Q: The target is a Tetracyclin repressor-like C-terminal domain-containing protein from Amycolatopsis, and the binder is a nanobody, numbered sequentially along the chain.
Target sequence: MPDSGTLRDDLLAYATSLAKYLTSPAGNALDRTLASAGDDPITQQLRDQYWDARYAQPGQIAAWAVKRGELPEATDPRFVLELLVAPPHFRIVLTREPLDPDLPARIVDALLHGLLPAADGPPRSRLS
Starting binder sequence: EVQLVESGGGLVQAGGSLRLSCVASGINSRLIWIAWYRQPPGNERDWVATILYELTMYADSVKGRFTVSRDNAKNTLYLQMNSLEPEDTATYYCWDRLRKIWGQGTLVTVSS

Predicted starting complex, target first:
Amino acid sequence: MPDSGTLRDDLLAYATSLAKYLTSPAGNALDRTLASAGDDPITQQLRDQYWDARYAQPGQIAAWAVKRGELPEATDPRFVLELLVAPPHFRIVLTREPLDPDLPARIVDALLHGLLPAADGPPRSRLS
Amino acid sequence: EVQLVESGGGLVQAGGSLRLSCVASGINSRLIWIAWYRQPPGNERDWVATILYELTMYADSVKGRFTVSRDNAKNTLYLQMNSLEPEDTATYYCWDRLRKIWGQGTLVTVSS
């Protein structure tokens, strides 16, 4: 697996910034209000405008990584960002749990390396 | 319990400006998610603009000419209407999306 330290750092910075935004009063209130609203056309247009603005700059991170060969050519950059942002939204908006300080790093590492153990890799150390 | 009252309508020449107000009264009357609609004579109400917290959105027909703003200290929302055209003639309403209540309306007439 290629070393993607720059990609990892960029994704981690974005996920950390998002977590701070979602725990702020303004970010929390706006996201919850839009999430609970109905699907009338004006509300959907407002929701689309909000999400398009939210993802405009961070969408380039994944797209550039694909272009540079740091992610597979078939990678959908939008799907990468959706996987990145969904866990903080789930905790803050739906379950209303505090975010673990290491959650951004755990999300990024799971995204970059998958969740299945490597077949022949060395065992990871754990505290027990 | 919560009431919305629009004001600021009137007769204005084409090319002129008006500022409409939407004032909320009542207990827990904070304006959070408000839309402006307008009803031209003999027609249905048309969406004009929306404000949700700091997020704003405008109908294409008014973009660049109309601006929504709020004054939280006065619990008031404003619609600044510039470069008015005869087609902007309508009764203007504010609508509270969360409470599902309408204001009474204020008439704007734009003369040629």
């Amino acid at each position: 697996m290629p070393d993607s330290g720059t990609l990892r750092d960029d994704l981690l910075a974005y996920a950390t910034s998002l977590a701070k935004y979602l725990t702020s009063p303004a970010g929390n209130a706006l996201d919850r209000t839009l999430a609970s609203a109905g699907d009338d056309p004006i509300t959907q247009q407002l929701r689309d405008q909000y999400w398009d603005a939210r993802y405009a700059q961070p969408g380039q991170i994944a797209a550039w990584a694909v272009k540079r060969g740091e992610l597979p050519e078939a990678t959908d950059p939008r799907f990468v960002l959706e996987l990145l942002v969904a866990p903080p939204h789930f905790r803050i908006v739906l379950t209303r749990e505090p975010l673990d300080p290491d959650l951004p790093a755990r999300i990024v590492d799971a995204l970059l390396h998958g969740l299945l153990p490597a077949a022949d890799g060395p065992p990871r150390s754990r505290l027990s | 319990e919560v009431q919305l009252v629009e004001s600021g309508g009137g007769l204005v020449q084409a090319g002129g400006s008006l500022r409409l107000s939407c004032v909320a009264s009542g207990i827990n009357s904070r304006l959070i998610w408000i839309a402006w609609y307008r009803q031209p004579p003999g027609n249905e109400r048309d969406w004009v603009a929306t404000i949700l917290y700091e997020l704003t959105m405008y109908a294409d027909s008014v973009k660049g000419r109309f601006t929504v703003s709020r004054d939280n200290a006065k619990n008031t929302l404003y619609l600044q209407m510039n470069s008015l055209e005869p087609e902007d003639t309508a009764t203007y309403y504010c609508w509270d999306r969360l409470r599902k209540i309408w204001g009474q309306g204020t008439l704007v007439t734009v003369s040629s």
Structures and outcomes alike are computed, not measured: whether an edit strengthens, weakens or leaves binding unchanged is a computational judgement. The first candidate carries L52P/L55I/R97P, with positions 52 and 55 in CDR2 and 97 in CDR3. How does it fare?

A: With L52P/L55I/R97P, predicted affinity is much lower, so the starting design remains the running best. In that design, the binder's Leu52 sits among target Leu30, Thr33, Leu34 and Leu46, Leu55 touches Leu46 and Tyr50, and Arg97 forms a salt bridge with Asp40 and a hydrogen bond to Thr43. The variant has no reliable modelled placement, so none of these contacts can be followed. Proline cannot supply arginine's charge, which may contribute, but the three edits cannot be separated here.

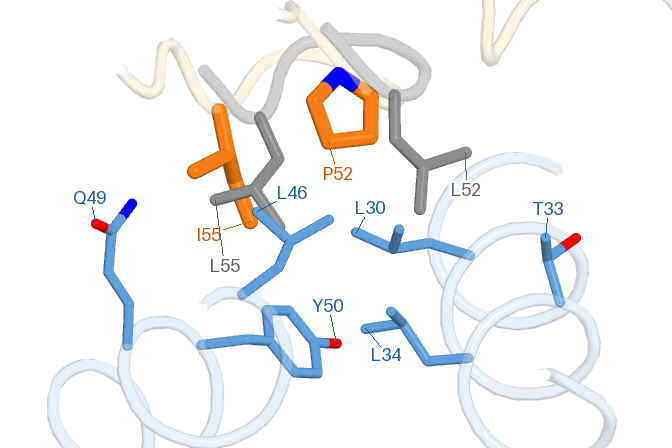
L52P and L55I laid onto the earlier design's pose, old side chains gray, new ones orange, and target residues Leu30, Thr33, Leu34, Leu46, Gln49 and Tyr50 blue. Dashes in these pictures mark polar contacts in a single prediction; a bond that most other predictions lack is treated as absent in the text.

Q: The next candidate returns to the starting design and makes W33F/M57V/R97Y, touching CDR1, CDR2 and CDR3 at once. What is the prediction?

A: W33F/M57V/R97Y is predicted to destabilize the complex strongly, and nothing is carried forward. Before the change, the binder's Trp33 lies against target Thr33, Ala37, Thr43 and Leu46, while Met57 reaches Ile42, Gln45, Leu46 and Gln49. Arg97 has its pairing with Asp40. Afterward the model gives no dependable interface. Each edit removes something, either side-chain bulk or positive charge, and the blame cannot be divided among them.

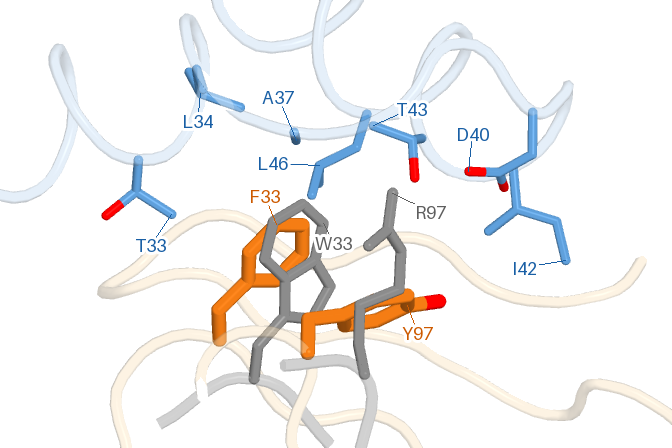
W33F and R97Y, with target residues Thr33, Leu34, Ala37, Asp40, Ile42, Thr43 and Leu46.

Q: Now a single edit to the running best, still the starting design: T50F, in CDR2. Does a large aromatic ring help there?

A: For T50F, predicted affinity is much lower, and Thr50 is kept. This threonine only grazes target Ile42 and Leu46, so it looks like a position with room to spare. Yet the phenylalanine variant yields no trustworthy placement. A likely reason is size: the ring is far bulkier than threonine and may not fit between the two chains.

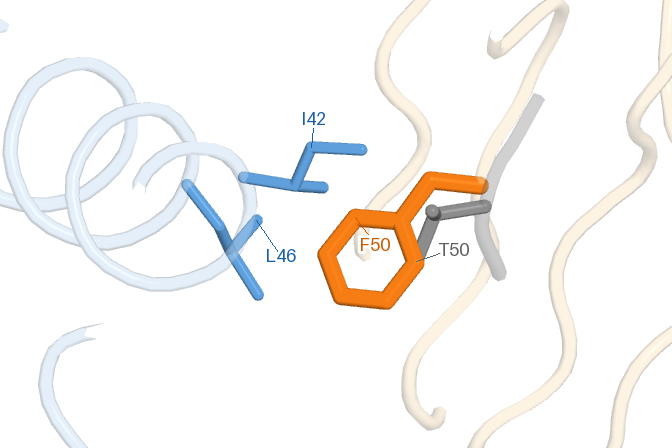
T50F, with target residues Ile42 and Leu46.

Q: Position 53, also in CDR2, is next. The candidate is Y53N on the same running best. What happens?

A: Y53N is predicted to destabilize the complex by a large margin, so Tyr53 stays. Its aromatic side chain rests on target Ala29 and Leu30 in the running best. Asparagine is smaller and polar, and it probably offers those two nonpolar residues too little surface. The variant's pose is too uncertain to show what replaces the contact.

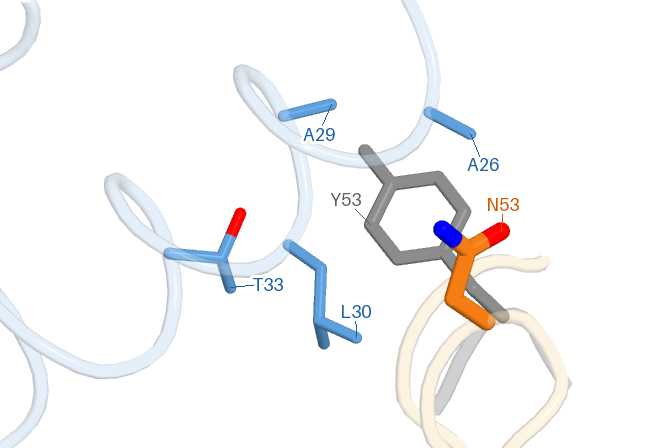
Y53N laid onto the earlier design's pose, with target residues Ala26, Ala29, Leu30 and Thr33.

Q: Three CDR2 positions change together in the next candidate: L52M/Y53L/L55S. How does that compare with the running best?

A: L52M/Y53L/L55S comes out far weaker in predicted affinity, and all three original residues are retained. Leu52 and Leu55 both meet target Leu46, with Leu52 also near Leu30, Thr33 and Leu34, and Leu55 near Tyr50. Tyr53 covers Ala29 and Leu30. No reliable complex is modelled for the variant. Serine is small and polar, a doubtful substitute beside leucine and tyrosine, but the result belongs to the trio.

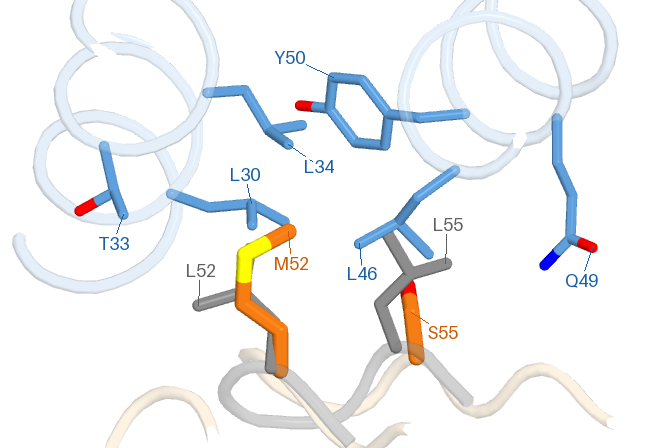
L52M and L55S laid onto the earlier design's pose, with target residues Leu30, Thr33, Leu34, Leu46, Gln49 and Tyr50.

Q: Consider position 55 alone. The candidate makes L55Y on the unchanged running best. Is the aromatic side chain an improvement?

A: No: L55Y gives a lower predicted affinity, though not a collapse, and Leu55 remains. Tyrosine keeps both of leucine's partners, target Leu46 and Tyr50. What disappears is a neighboring contact, the hydrogen bond from the backbone of the binder's Thr56 to target Gln49. The larger side chain may crowd this stretch of the loop, so that keeping its own contacts costs one next door.

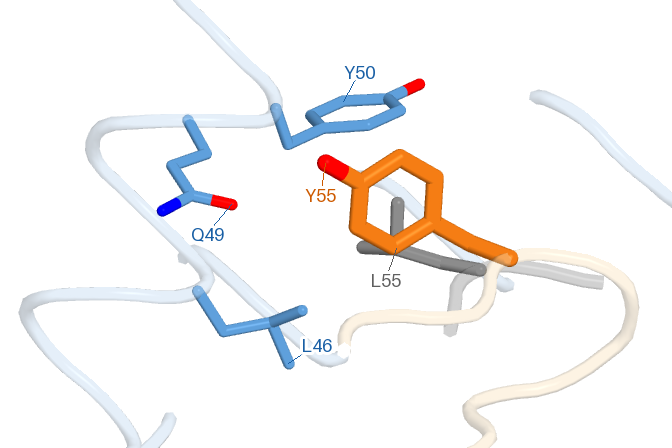
L55Y, with target residues Leu46, Gln49 and Tyr50.

Q: Back to position 53, with a larger aromatic this time: Y53W as a lone edit to the running best. Where does it land?

A: Predicted affinity is lower with Y53W, a clear step down but not a drastic one, and Tyr53 is kept. Both tyrosine and tryptophan lie against target Ala29 and Leu30, with no other listed contact changing. The contacts therefore do not explain the loss. Adding aromatic surface, on its own, brings no predicted benefit in this pose.

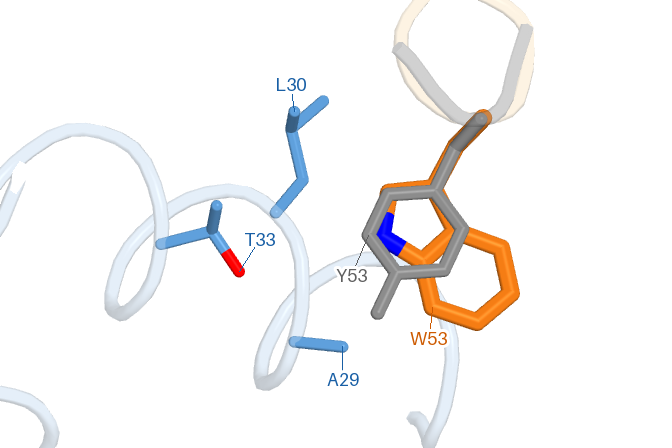
Y53W, with target residues Ala29, Leu30 and Thr33.

Q: L52P appeared earlier in a group. This candidate makes it alone on the running best. What does that show?

A: L52P by itself is predicted to destabilize the complex severely, so Leu52 stays. This isolates the edit: proline at 52 is enough to produce a large loss without help from changes at 55 or 97. Leucine's contacts with target Leu30, Thr33, Leu34 and Leu46 can no longer be placed with confidence. Proline's rigid ring probably disturbs the loop as well as offering a different side chain.

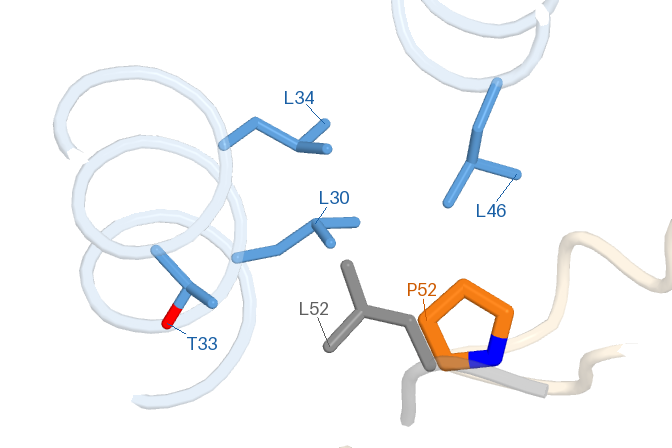
L52P laid onto the earlier design's pose, with target residues Leu30, Thr33, Leu34 and Leu46.

Q: R97Y also gets its own test, again on the running best. Can tyrosine stand in for arginine in CDR3?

A: Apparently not: R97Y alone sends predicted affinity sharply down, and Arg97 is retained. Arginine's positive charge pairs with the negative charge of target Asp40, and the residue also hydrogen-bonds to Thr43. Tyrosine is neutral and cannot form that salt bridge, which is a plausible cause of the loss in this pose. The variant's own arrangement is unresolved.

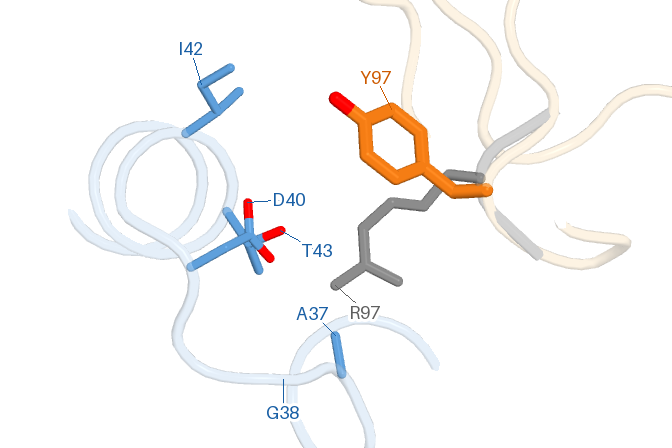
R97Y laid onto the earlier design's pose, with target residues Ala37, Gly38, Asp40, Ile42 and Thr43.

Q: The next candidate combines L52I/Y53W/R97Q on the running best, two edits in CDR2 and one in CDR3. What follows?

A: L52I/Y53W/R97Q has lower predicted affinity, and the running best is unchanged. Here, though, a complex is modelled, and the binder has shifted. Trp53 now meets target Tyr21, Ala26, Leu30 and Tyr50, with a hydrogen bond to Tyr21. Ile52 touches Leu30 and Tyr50. Gln97 is merely near Thr33, so arginine's salt bridge is gone. Trp33 gains Leu30 and Leu34 but gives up Ala37 and Thr43, Ile32 reaches Ala26, and Leu55 loses Leu46. On balance the trade is predicted to be unfavorable.

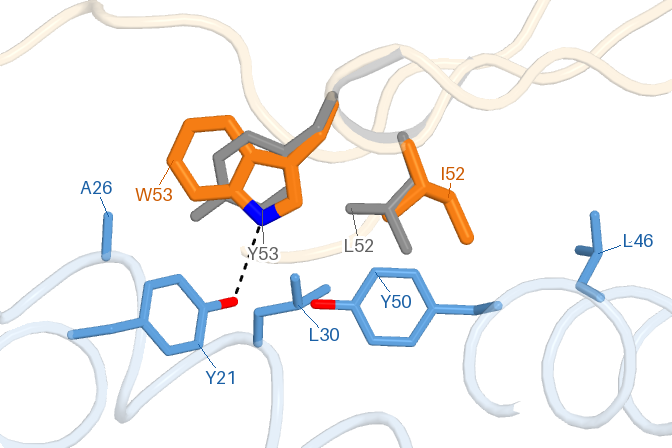
L52I and Y53W, with the old binder laid onto the new pose and target residues Tyr21, Ala26, Leu30, Leu46 and Tyr50.

Q: From the running best, still the starting design, a candidate makes W33Y/L55M/R97H across all three CDRs. How does it do?

A: W33Y/L55M/R97H is predicted to weaken binding greatly, and none of it is adopted. The original Trp33 spans target Thr33, Ala37, Thr43 and Leu46, Leu55 meets Leu46 and Tyr50, and Arg97 holds Asp40 and Thr43. The model no longer places the variant convincingly. Tyrosine is smaller than tryptophan, and histidine is a less dependable positive charge than arginine; either could matter, but the edits are not isolated.

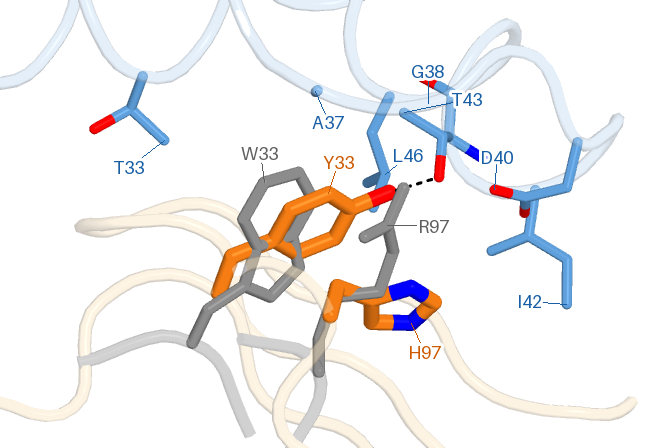
W33Y and R97H, with target residues Thr33, Ala37, Gly38, Asp40, Ile42, Thr43 and Leu46.

Q: Another triple edit to the same running best: W33M/L52Q/Y53F, in CDR1 and CDR2. What is its outcome?

A: The outcome for W33M/L52Q/Y53F is a large drop in predicted affinity, leaving the running best in place. Trp33 and Leu52 share target Thr33 and Leu46 as neighbors, and Tyr53 covers Ala29 and Leu30. The variant has no well-defined interface. Glutamine puts a polar group where Leu52 faces mostly leucines, a probable mismatch, though the methionine and phenylalanine edits may contribute too.

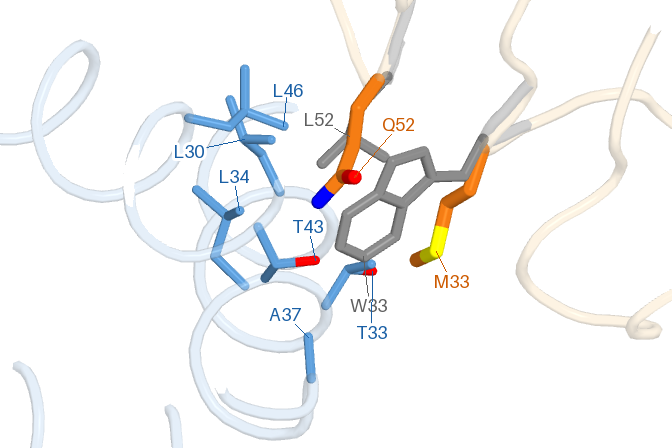
W33M and L52Q laid onto the earlier design's pose, with target residues Leu30, Thr33, Leu34, Ala37, Thr43 and Leu46.

Q: This candidate makes W33F/Y53F/M57V on the running best. All three replacements are nonpolar. Is that enough?

A: It is not: W33F/Y53F/M57V lowers predicted affinity, although less drastically than many earlier candidates. Phe33 keeps target Thr33 and Leu46 but loses Ala37 and Thr43. Val57 keeps Gln45 and Leu46 but loses Ile42 and Gln49. Phe53 retains Ala29 and Leu30. Elsewhere, Thr50 gains Ile42 while Leu52 loses Leu46. The smaller side chains at 33 and 57 probably cover less of the target. The running best stands.

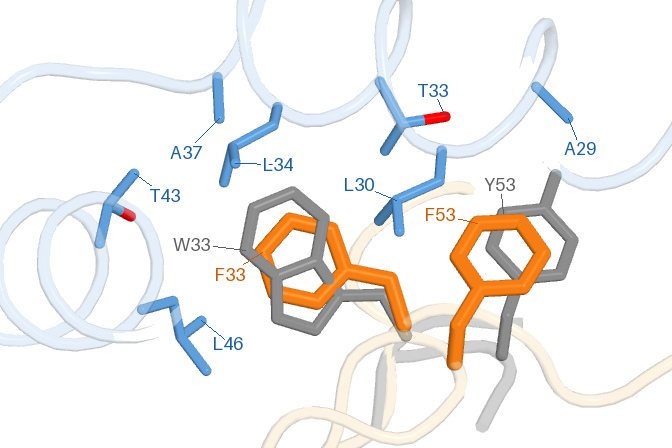
W33F and Y53F, with target residues Ala29, Leu30, Thr33, Leu34, Ala37, Thr43 and Leu46.

Q: Next, Y53L/L55W/T56E changes three neighbors in CDR2 of the running best. What is predicted?

A: Y53L/L55W/T56E is predicted to destabilize the complex strongly, and the original trio stays. Tyr53 had Ala29 and Leu30 of the target, Leu55 had Leu46 and Tyr50, and the backbone of Thr56 had its hydrogen bond to Gln49. None can be traced in the poorly defined variant. The edits swap an aromatic for an aliphatic, add bulk and introduce negative charge, and the combined result does not say which does the harm.

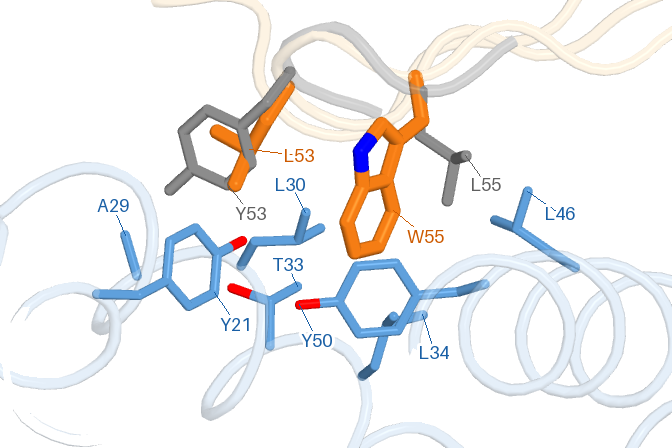
L55W and Y53L laid onto the earlier design's pose, with target residues Tyr21, Ala29, Leu30, Thr33, Leu34, Leu46 and Tyr50.

Q: Position 55 again, as a single edit to the running best: L55F. Does a purely nonpolar ring fare differently from tyrosine?

A: L55F also has lower predicted affinity, a plain rather than large loss, so Leu55 is kept. Phenylalanine holds target Leu46 and Tyr50 and even adds Gln49. Once more, the Thr56 backbone hydrogen bond to Gln49 vanishes. Since both rings show this pattern, bulk is a likelier problem than tyrosine's polar group.

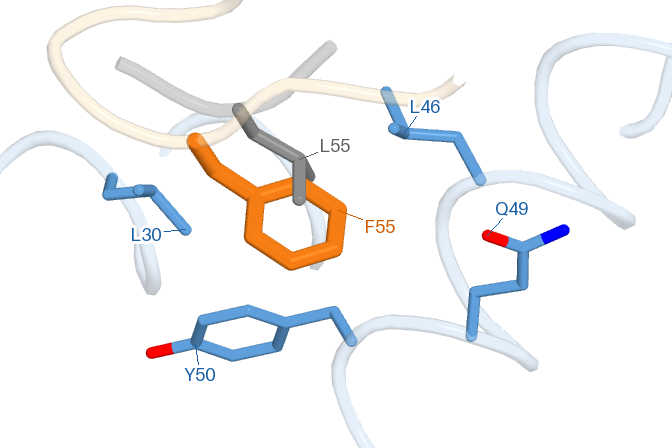
L55F, with target residues Leu30, Leu46, Gln49 and Tyr50.

Q: L52I/Y53W returns, now joined by R97E in place of R97Q. The candidate L52I/Y53W/R97E is built on the starting design. What changes?

A: Predicted affinity is higher, and L52I/Y53W/R97E becomes the running best. The binder shifts again: Trp53 contacts target Tyr21, Ala26, Gly27 and Leu30, while Ile52 meets Leu30, Leu46 and Tyr50. Ile32 gains Ala26 and Leu30, and Trp33 gains Leu30. The costs include Arg97's salt bridge, Thr56's hydrogen bond, and the contacts of Trp33 and Leu55 with Leu46. Glu97 lies only loosely near Thr33 and Ala37. The gain belongs to the set; glutamate is favored over glutamine beside the same two CDR2 edits, but the contacts do not clearly say why.

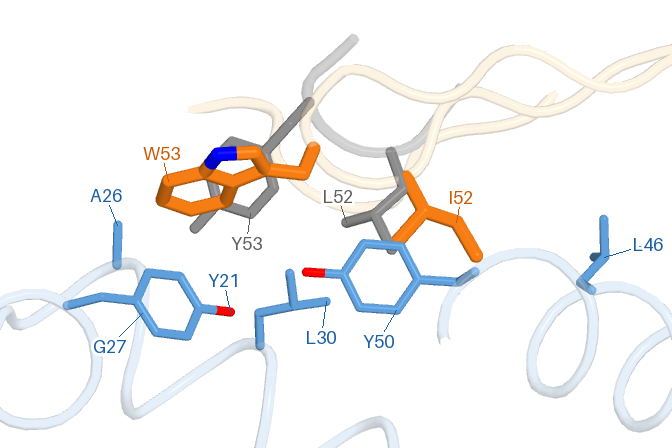
Y53W and L52I, with the old binder laid onto the new pose and target residues Tyr21, Ala26, Gly27, Leu30, Leu46 and Tyr50.

Q: The running best now carries Ile52, Trp53 and Glu97. A candidate adds W33E in CDR1. What does the charge do?

A: W33E is predicted to destabilize the complex, a plain loss, so Trp33 stays. In the running best it lies against target Leu30, Thr33, Leu34 and Ala37. Glutamate instead hydrogen-bonds to Tyr21, and the whole binder adopts a different pose. A negatively charged side chain is probably a poor match for this largely nonpolar patch, and one hydrogen bond does not appear to compensate.

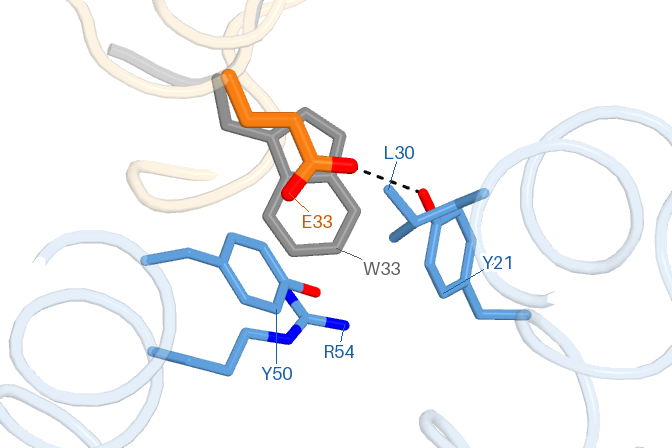
W33E, with the old binder laid onto the new pose and target residues Tyr21, Leu30, Tyr50 and Arg54.

Q: On that same running best, the next candidate makes R30D/I52A/W53L, one edit in CDR1 and two in CDR2. How does it fare?

A: R30D/I52A/W53L brings a large fall in predicted affinity, and the running best keeps Arg30, Ile52 and Trp53. Arg30 has only slight contact with target Ala26. Ile52 touches Leu30, Leu46 and Tyr50, and Trp53 covers Tyr21, Ala26, Gly27 and Leu30. The variant's placement is unreliable. Alanine and leucine are smaller than the residues they replace, so lost surface is a reasonable suspicion, but the edits are not separated.

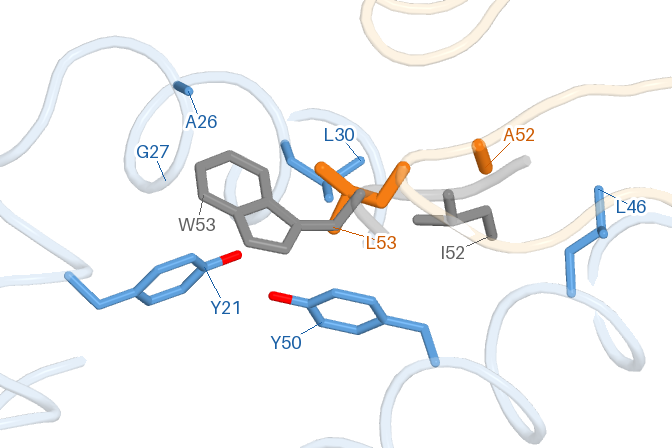
W53L and I52A, with target residues Tyr21, Ala26, Gly27, Leu30, Leu46 and Tyr50.

Q: Now a subtle edit in CDR1 of the running best: I32L, which swaps one branched aliphatic for another. Does it register?

A: It does: I32L is predicted to stabilize the complex further and becomes the running best. Leu32 keeps target Ala26 but gives up Ile32's contact with Leu30, while Glu97 now rests against Thr33. Size and polarity barely change, and one contact is exchanged for another, so the contacts offer no firm explanation for the gain.

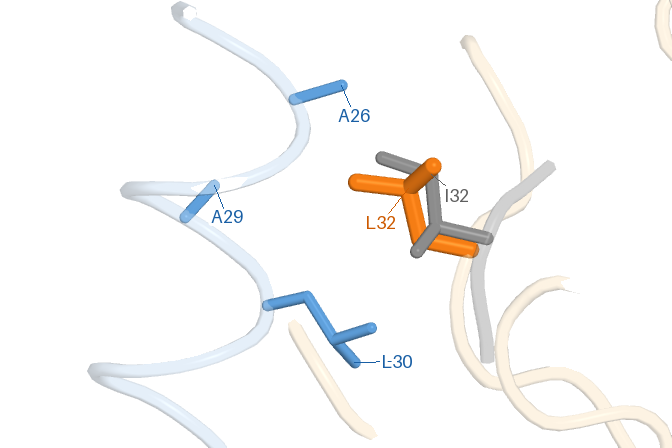
I32L, with target residues Ala26, Ala29 and Leu30.

Q: Which design is the overall best, and how does it differ from the start?

A: The overall best is the running best after I32L. It carries I32L/L52I/Y53W/R97E relative to the start, with higher predicted affinity and a modelled interface of moderate confidence.
Final binder sequence: EVQLVESGGGLVQAGGSLRLSCVASGINSRLLWIAWYRQPPGNERDWVATIIWELTMYADSVKGRFTVSRDNAKNTLYLQMNSLEPEDTATYYCWDELRKIWGQGTLVTVSS

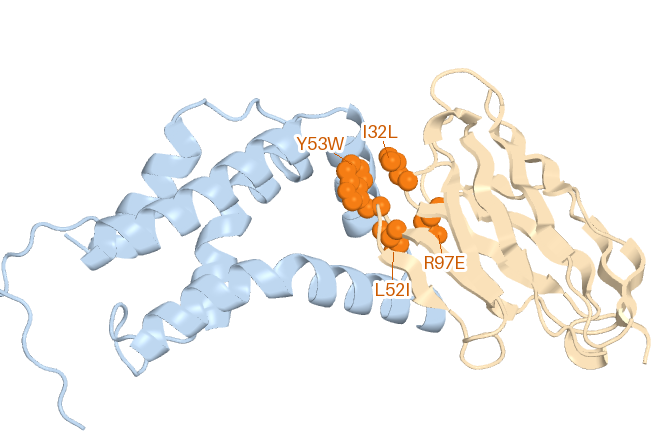
The whole final complex, target pale blue and binder pale orange, with the side chains that differ from the start as orange spheres.

Q: What, then, does this target want from a binder?

A: The predictions favor a mostly nonpolar surface against the target's helices, centered on Leu30, Thr33, Leu46 and Tyr50. Trp33 is best left as a large aromatic: glutamate alone is predicted to hurt, and phenylalanine, tyrosine and methionine appear only in losing groups. Position 52 calls for an aliphatic side chain. Leucine suits the original pose and isoleucine the shifted one, while proline is strongly disfavored.

Position 53 wants an aromatic, but the choice depends on context. Tryptophan alone loses to tyrosine, yet it belongs to the favored set with Ile52 and Glu97. Leucine is the safe choice at 55, since both single aromatic edits lower predicted affinity. Thr50 should stay small, and Met57 is best kept, though valine there was tried only in groups. Leu32 is modestly placed against Ala26 but predicted to help.

Position 97 carries the clearest warning about context. Arginine pairs with Asp40 in the original pose, and tyrosine alone is strongly disfavored there; in the shifted pose, glutamate is predicted to serve better than glutamine. Trp47 and Leu98 also touch the target in the final model, but neither was varied, so their importance remains open.